# Reshaping a minibinder against a Streptomyces DUF2690 protein

Trp94 sits on a strand of the target, a DUF2690 domain-containing protein from Streptomyces. Together with Phe95 and Ile77, it forms a hydrophobic patch, flanked by charged residues including Asp70, Arg79 and Arg81. The starting 71-residue minibinder covered this site with helices 1 and 3. All structures and binding effects here were computed, not measured, and may be mistaken.

Target sequence: MMSNRRPGGALAAGLIAAAATSAFSHPAQAAPEAAPKAPAQAPVTCYATSCHGLDPIETHCVDDAVTIDDATLDGRIVRLRYSAECRAAWAQLWFGKPDDRAYVRTEEDGHLVAVTSVTVRPWDGNSVYTPMVNDKDLKAKACLELPPDSDTACTIFY

Starting binder: MKTFRELFLEIMRAGMRPDPEARKAALEIIAELMARDLTEEERDSLGQLLSEIDREHGTGELSAEFERLRQ

Predicted complex (target, then binder):
Amino acid sequence: MMSNRRPGGALAAGLIAAAATSAFSHPAQAAPEAAPKAPAQAPVTCYATSCHGLDPIETHCVDDAVTIDDATLDGRIVRLRYSAECRAAWAQLWFGKPDDRAYVRTEEDGHLVAVTSVTVRPWDGNSVYTPMVNDKDLKAKACLELPPDSDTACTIFY
Amino acid sequence: MKTFRELFLEIMRAGMRPDPEARKAALEIIAELMARDLTEEERDSLGQLLSEIDREHGTGELSAEFERLRQ
């Protein structure tokens, strides 16, 4: 389902100077050629409710993920990530310090439906992410929460 | 004057947009960052972010420029 893109890495030196005839314009061919189909990616292994609590990498939901929005607080950045193939969402926190928390929360008509979270550990890398939540026909937001005062920043709902 | 974190966020936000101007802006910021004396953690984080953006767009341009400047 990936949208096709063309790479075009040629040295395009110089314009061709002389076309003295009737007339037709050379269009600038800028359209991205679709990326060639990659070798088949592994299919996603969950959809909507069956994604709840699952890892976006292990399920391959990460393969079509996009970032919907971000929020920042005190040098941390949380992102709301979404997979249309899985209809699932998760939070990704960059630059967390140990004991910081990220979570993703779904609501229906303003009422809590589900939450998954992650707490940063001292051995975590540059970012951490939560398990997924179902986001089919729900609204999800990602939040970060900093100890000890539980200062919080959240994205929009998607 | 902008910090690493501020420029990182700008790249992240440019990566949410599909237009060529957003891509050009991201490339310019990558060049600015790679001219600095980044820590290993900063460089690794940048590489990871650029790979994620390229995956979202089905391209490799940001990662290729990062690698070119890192060499």

Each mutant was built on the best design so far and compared with it. Replacements were all in the binder, and the partners they contacted belong to the target.

## Methionine 16 to lysine, glutamate 52 to glutamine

Met16 on helix 1 rested against target Thr67, while Glu52 on helix 3 paired with Arg79 and hydrogen-bonded to Gln92. The replacements were predicted to be harmless but brought no gain, so the starting design stayed. Lys16 formed a salt bridge with Asp69 and Gln52 hydrogen-bonded to Arg79, perhaps offsetting the two lost bridges to that arginine.

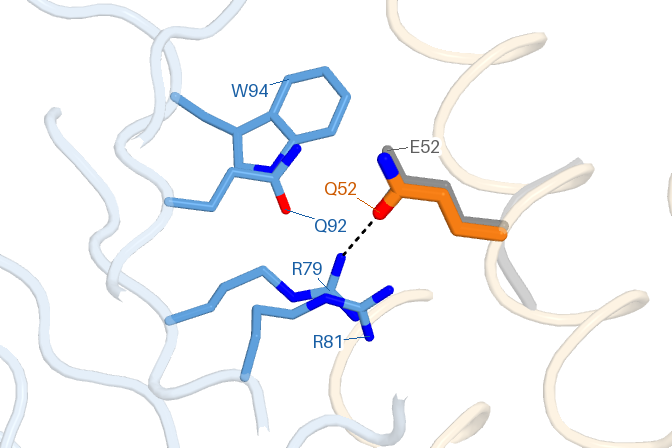
Glutamate 52 to glutamine near Arg79, Arg81 and Gln92, with the old side chain gray, the new one orange and target residues blue. Here and below, any dashes link polar atoms that lie close in one sampled model; the description keeps to bonds found in a majority of the models.

## Arginine 5 to lysine, phenylalanine 8 to methionine

On helix 1, Arg5 touched Phe95 and hydrogen-bonded to the Gly75 backbone, and Phe8 lay against Ile77, Trp94 and Phe95. This mutant was far less likely to bind, by the model. It could not be placed reliably, though losing a ring from the hydrophobic patch is a plausible cause.

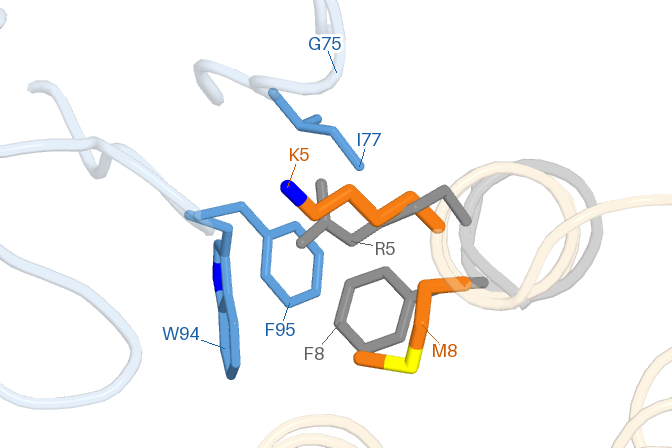
Arginine 5 to lysine and phenylalanine 8 to methionine, beside target Gly75, Ile77, Trp94 and Phe95.

## Arginine 5 to isoleucine, glutamate 41 to glutamine

Arg5 bridged Gly75 and Phe95, whereas Glu41 on helix 3 only grazed Asn126. The mutant was superior by the score and became the best design so far. Ile5 kept the Phe95 contact, and Gln41 remained peripheral. The Gly75 hydrogen bond was apparently dispensable, although either replacement could have supplied the gain.

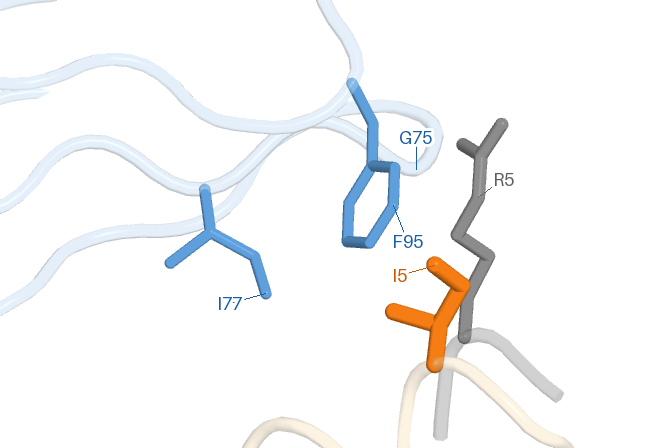
Arginine 5 to isoleucine near target Gly75, Ile77 and Phe95.

## Leucine 9 to lysine, glutamine 48 to lysine

Leu9 on helix 1 covered Thr72 and Ile77. Gln48 on helix 3 leaned on Trp94 and hydrogen-bonded to Asn126 and Ser127. The pair was predicted to be very harmful. Lys9 reached Asp70 and Thr72, and Lys48 kept only Trp94. Both Lys9 and Phe8 were now off Ile77, suggesting that new polar bonds could not repay lost packing.

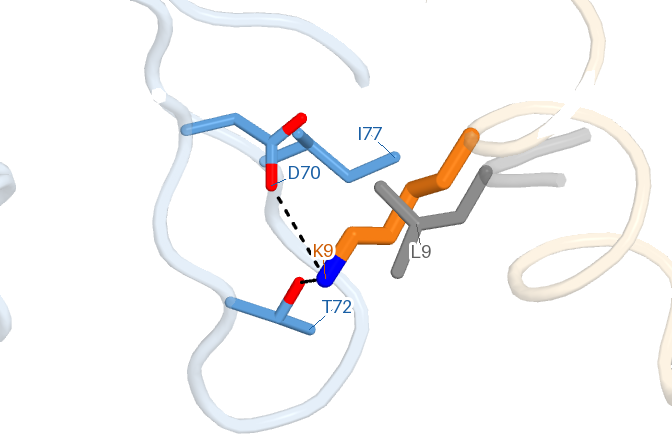
Leucine 9 to lysine among target Asp70, Thr72 and Ile77.

## Arginine 13 to glutamine, methionine 16 to lysine, serine 45 to alanine

Arg13 on helix 1 formed a salt bridge with Asp70, Met16 touched Thr67, and Ser45 on helix 3 met Trp94, Phe95 and Asn126. By the model, this mutant was more likely to bind, and all three replacements were carried forward. Gln13 hydrogen-bonded to Asp70 while Lys16 took over the salt bridge. Ala45 sat against Phe95 and Asn126, where a methyl may suit better than a hydroxyl. Their separate contributions are unknown.

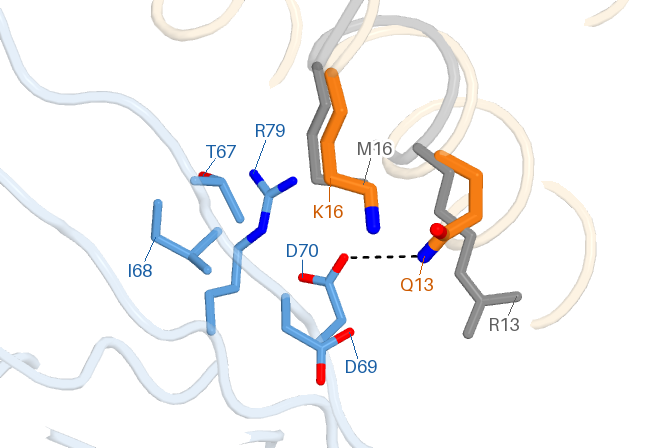
Arginine 13 to glutamine and methionine 16 to lysine, by target Thr67, Asp69 and Asp70.

## Leucine 27 to lysine, glutamine 48 to methionine, glutamate 52 to glutamine

Leu27 on helix 2 had no lasting target contact, Gln48 engaged Trp94 and Ser127, and Glu52 now bonded only to Gln92. The score was about level, and the mutant was not kept. Lys27 stayed out of the interface, Met48 retained only Trp94, and Gln52 added Arg79 and Arg81. Gains and losses may have cancelled.

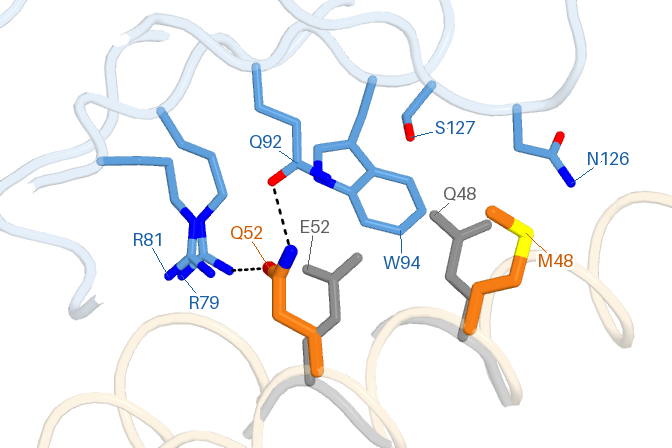
Glutamine 48 to methionine and glutamate 52 to glutamine, with target Arg79, Gln92, Trp94 and Ser127.

## Leucine 9 to valine, glutamine 48 to arginine, leucine 49 to methionine

Leu9 spanned Thr72 and Ile77, while Gln48 and its neighbor Leu49 both pressed on Trp94. The mutant was far inferior by the score. Val9 reached only Ile77 and Arg48 hardly met Trp94, although Met49 touched both Trp94 and Arg79. Thinner packing at positions 9 and 48 may have been responsible.

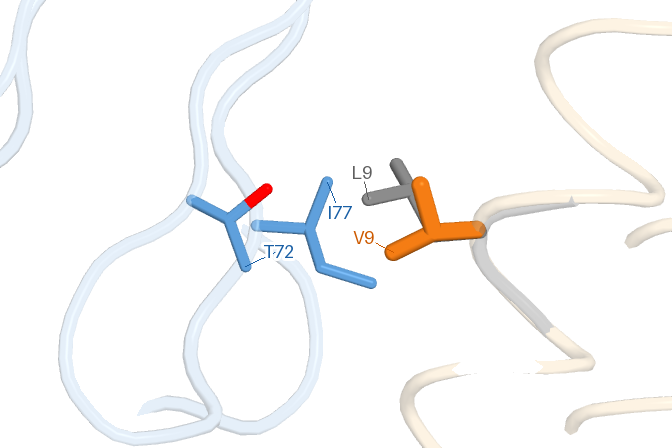
Leucine 9 to valine at target Thr72 and Ile77, with the old binder overlaid on the new pose.

## Isoleucine 5 to threonine, phenylalanine 8 to alanine

Ile5 contacted Phe95, and Phe8 contacted both Trp94 and Phe95. These replacements were predicted to be harmful. Thr5 regained the Gly75 hydrogen bond and touched Ile77 but left Phe95, and Ala8 lost Trp94. Reduced cover of the aromatic pair probably outweighed two restored salt bridges to Arg79.

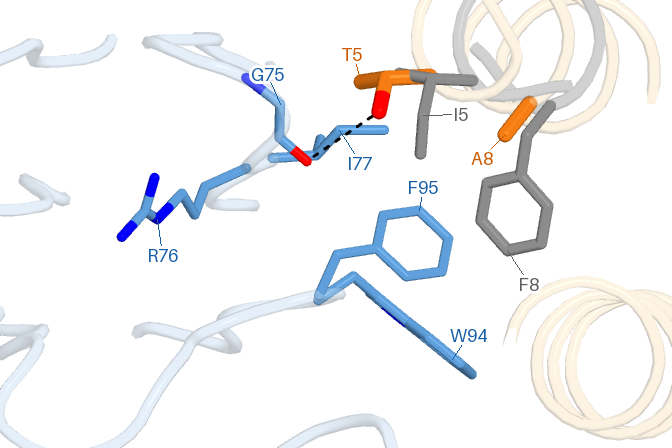
Isoleucine 5 to threonine and phenylalanine 8 to alanine, near target Gly75, Trp94 and Phe95.

## Phenylalanine 8 to tyrosine, lysine 16 to histidine, alanine 45 to asparagine

Phe8 lay on the aromatic pair, Lys16 paired with Asp70, and Ala45 touched Phe95 and Asn126. The model rated this mutant much less likely to bind and found no dependable pose. Extra polar bulk near Phe95 or a weaker partner for Asp70 could each have mattered.

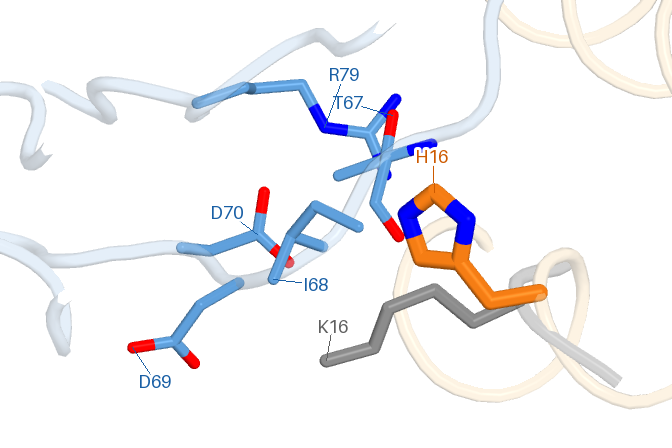
Lysine 16 to histidine near target Asp69 and Asp70, with the mutant overlaid on the earlier pose.

## Leucine 9 to valine, aspartate 44 to methionine

Leu9 covered Thr72 and Ile77, and Asp44 on helix 3 just brushed Asn126. The result was inferior by the score. Met44 stayed marginal, Val9 again lost Thr72, and the bridge from Lys16 to Asp70 disappeared. Valine may simply be too short here.

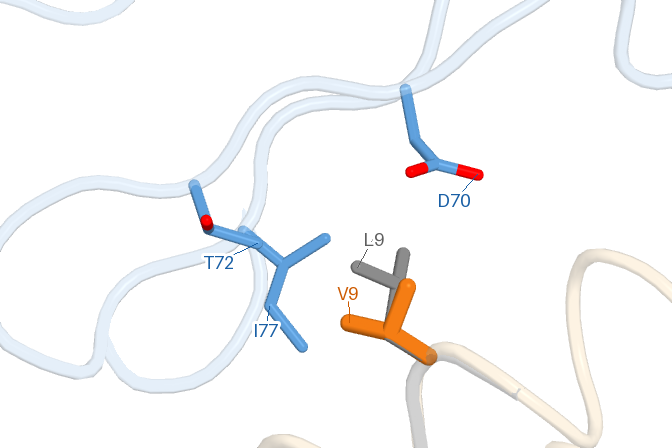
Leucine 9 to valine by target Asp70, Thr72 and Ile77, with the old binder overlaid on the new pose.

## Leucine 50 to alanine, glutamate 52 to glutamine

Leu50 on helix 3 made no consistent target contact, and Glu52 hydrogen-bonded to Gln92. The pair was predicted to be helpful, making this the best design so far. Gln52 bonded to Arg79 and Gln92 and rested on Arg81, and Glu56 gained a bond to Thr67. An amide can both donate and accept hydrogen bonds, which may suit this cluster. However, Gln52 had appeared in two neutral mutants, so Ala50 may have contributed despite remaining out of contact.

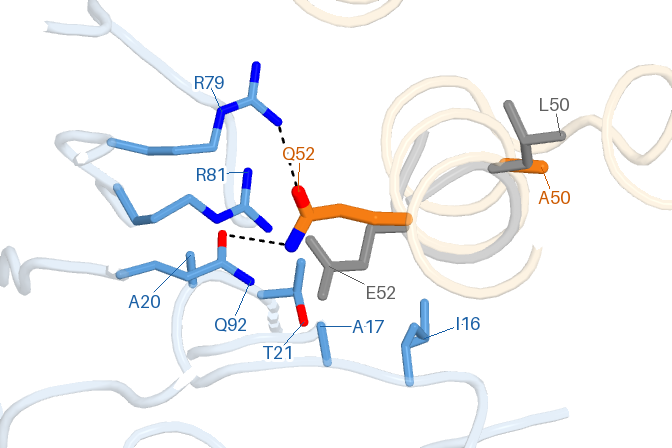
Leucine 50 to alanine and glutamate 52 to glutamine, with target Arg79, Arg81 and Gln92 and the old binder overlaid on the new pose.

## Isoleucine 5 to valine, glutamate 56 to proline

Ile5 touched Phe95. Glu56 on helix 3 packed against Val66, bonded to Thr67 and paired with Arg81. This mutant was less likely to bind, by the model. The binder shifted, leaving Val5 on Ile77 and Pro56 on Asp64. Proline cannot form the salt bridge and may also have disturbed the helix.

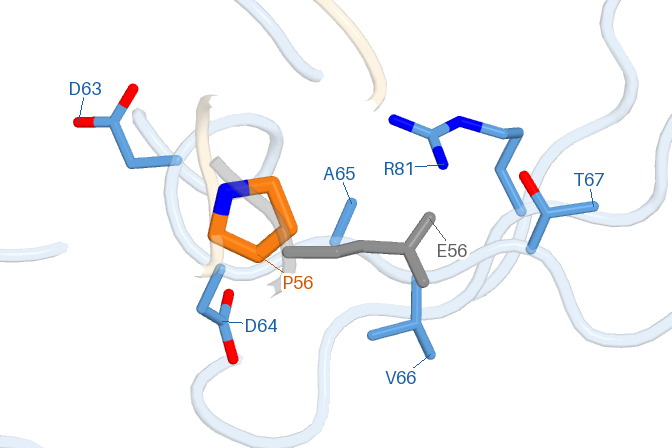
Glutamate 56 to proline near target Asp64, Val66, Thr67 and Arg81.

## Leucine 49 to valine, arginine 55 to histidine

Leu49 rested on Trp94, and Arg55 on helix 3 formed a salt bridge with Asp63. The replacements were predicted to be harmless, without improving anything, and were not adopted. Val49 still reached Trp94 and His55 lay against Asp63, so that bridge seemed optional.

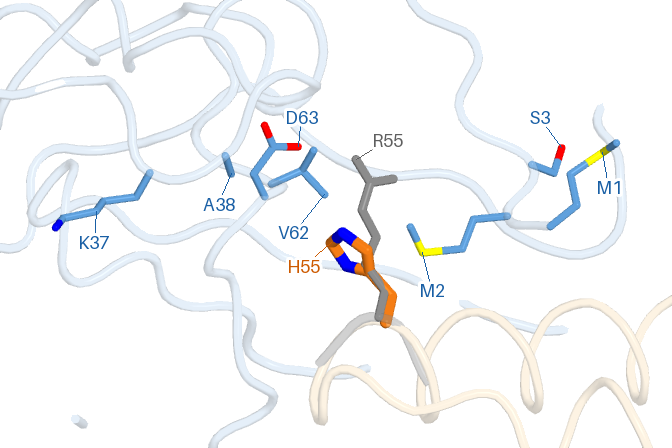
Arginine 55 to histidine beside target Val62 and Asp63.

## Phenylalanine 8 to isoleucine, leucine 9 to lysine

Together, Phe8 and Leu9 covered Trp94, Phe95, Thr72 and Ile77. By the score, the mutant was greatly inferior. Ile8 kept only Phe95, Lys9 only hydrogen-bonded to Thr72, and the pose slid, separating Lys16 from Asp70. Losing both the Trp94 and Ile77 contacts likely loosened helix 1.

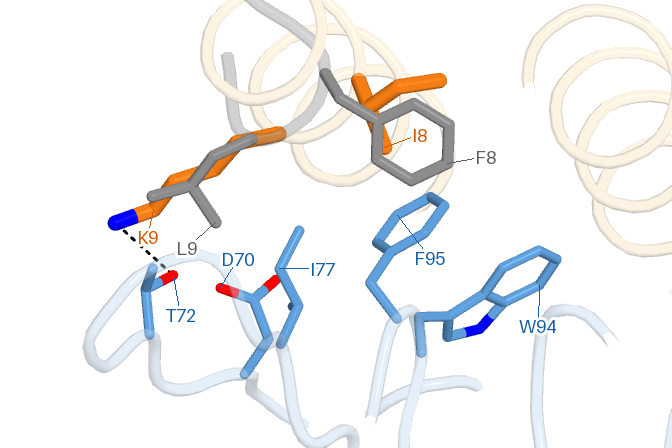
Phenylalanine 8 to isoleucine and leucine 9 to lysine, against target Thr72, Ile77, Trp94 and Phe95.

## Methionine 12 to arginine, lysine 16 to arginine, glutamine 41 to asparagine

Met12 on helix 1 nestled among Ile77, Arg79 and Trp94. Lys16 contacted Thr67 and Asp70, and the Gln41 backbone bonded to Asn126. The combination was predicted to be severely harmful. The binder docked differently, with Arg12 at Ile68 and Asp69, Asn41 at Leu138 and Lys139, and Arg16 without a stable partner. A positive charge was probably unwelcome in the hydrophobic spot beside Arg79.

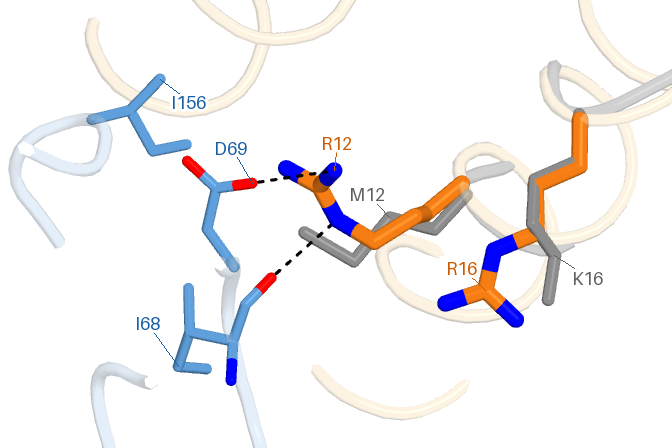
Methionine 12 to arginine and lysine 16 to arginine, with target Ile68 and Asp69 and the old binder overlaid on the new pose.

## Glutamine 52 to aspartate, glutamate 56 to glutamine

Gln52 engaged Arg79, Arg81 and Gln92, and Glu56 engaged Val66, Thr67 and Arg81. The model judged this mutant far less likely to bind. Asp52 formed a bridge with Arg79 and Gln56 kept Val66, but the pose moved and Lys16 lost its contacts. One new salt bridge apparently could not replace the wider network.

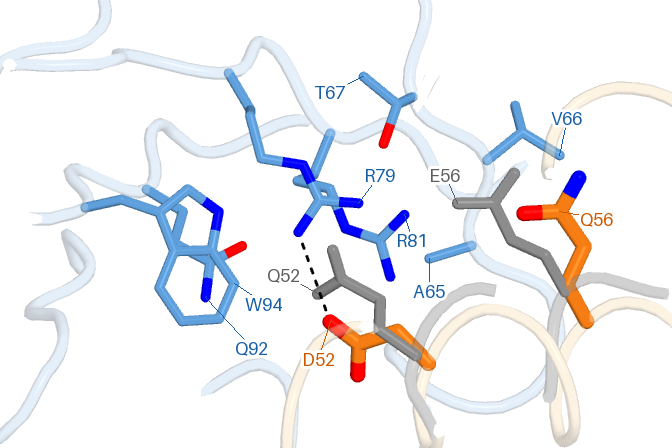
Glutamine 52 to aspartate and glutamate 56 to glutamine, near target Val66, Arg79, Arg81 and Gln92.

## Aspartate 44 to alanine, glutamate 56 to tryptophan

Asp44 skimmed Asn126, while Glu56 held Val66, Thr67 and Arg81. This mutant was far inferior by the score, with no trustworthy pose. Trading the acidic partner of Arg81 for a bulky ring seems the likelier cause.

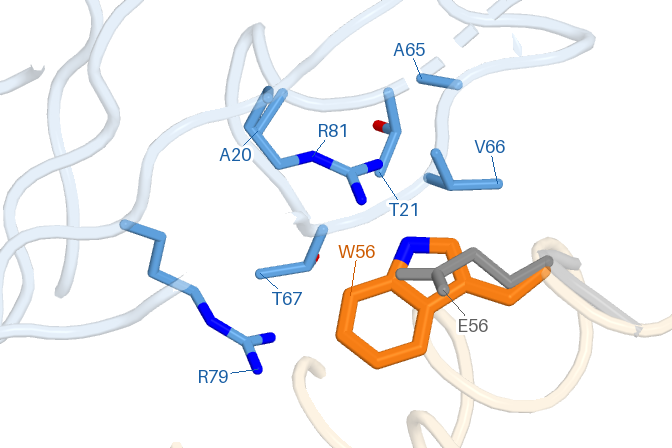
Glutamate 56 to tryptophan near target Val66, Thr67 and Arg81, with the mutant overlaid on the earlier pose.

## What the target wants from a binder

The best design overall came from the leucine 50 to alanine, glutamate 52 to glutamine mutant. Carrying Ile5, Gln13, Lys16, Gln41, Ala45, Ala50 and Gln52, it was far superior to the start by the score, with a confidently predicted interface.

Final binder: MKTFIELFLEIMQAGKRPDPEARKAALEIIAELMARDLTEQERDALGQLASQIDREHGTGELSAEFERLRQ

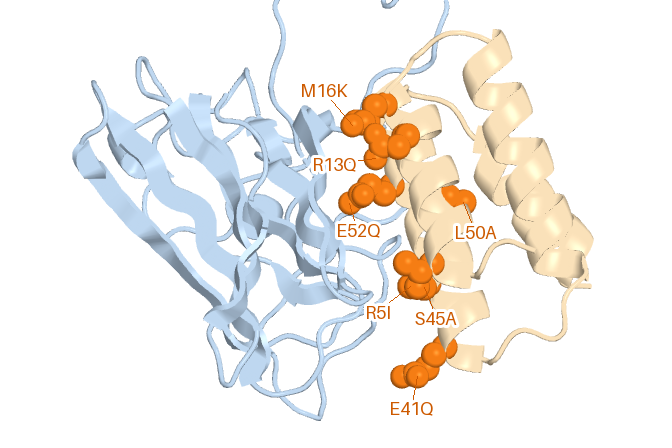
The final complex, with the target pale blue, the binder pale orange and side chains that differ from the start as orange spheres.

The predictions favor a hydrophobic center over target Ile77, Trp94 and Phe95, supplied by binder Phe4, Ile5, Phe8, Leu9, Met12, Ala45 and Leu49. Every mutant altering position 8, 9 or 12 fared worse, whereas valine at 49 was tolerated. Around that center, they favor Gln13 and Lys16 facing Asp70, Gln48 along Trp94, Gln52 among Arg79, Arg81 and Gln92, and an acidic Glu56 for Arg81.

They argue against removing the Phe8 ring, shortening Leu9, putting charges at 9 or 12, or giving up Glu56. Because replacements always came in groups, these preferences are inferred, but extra salt bridges repeatedly failed to make up for lost packing in the model.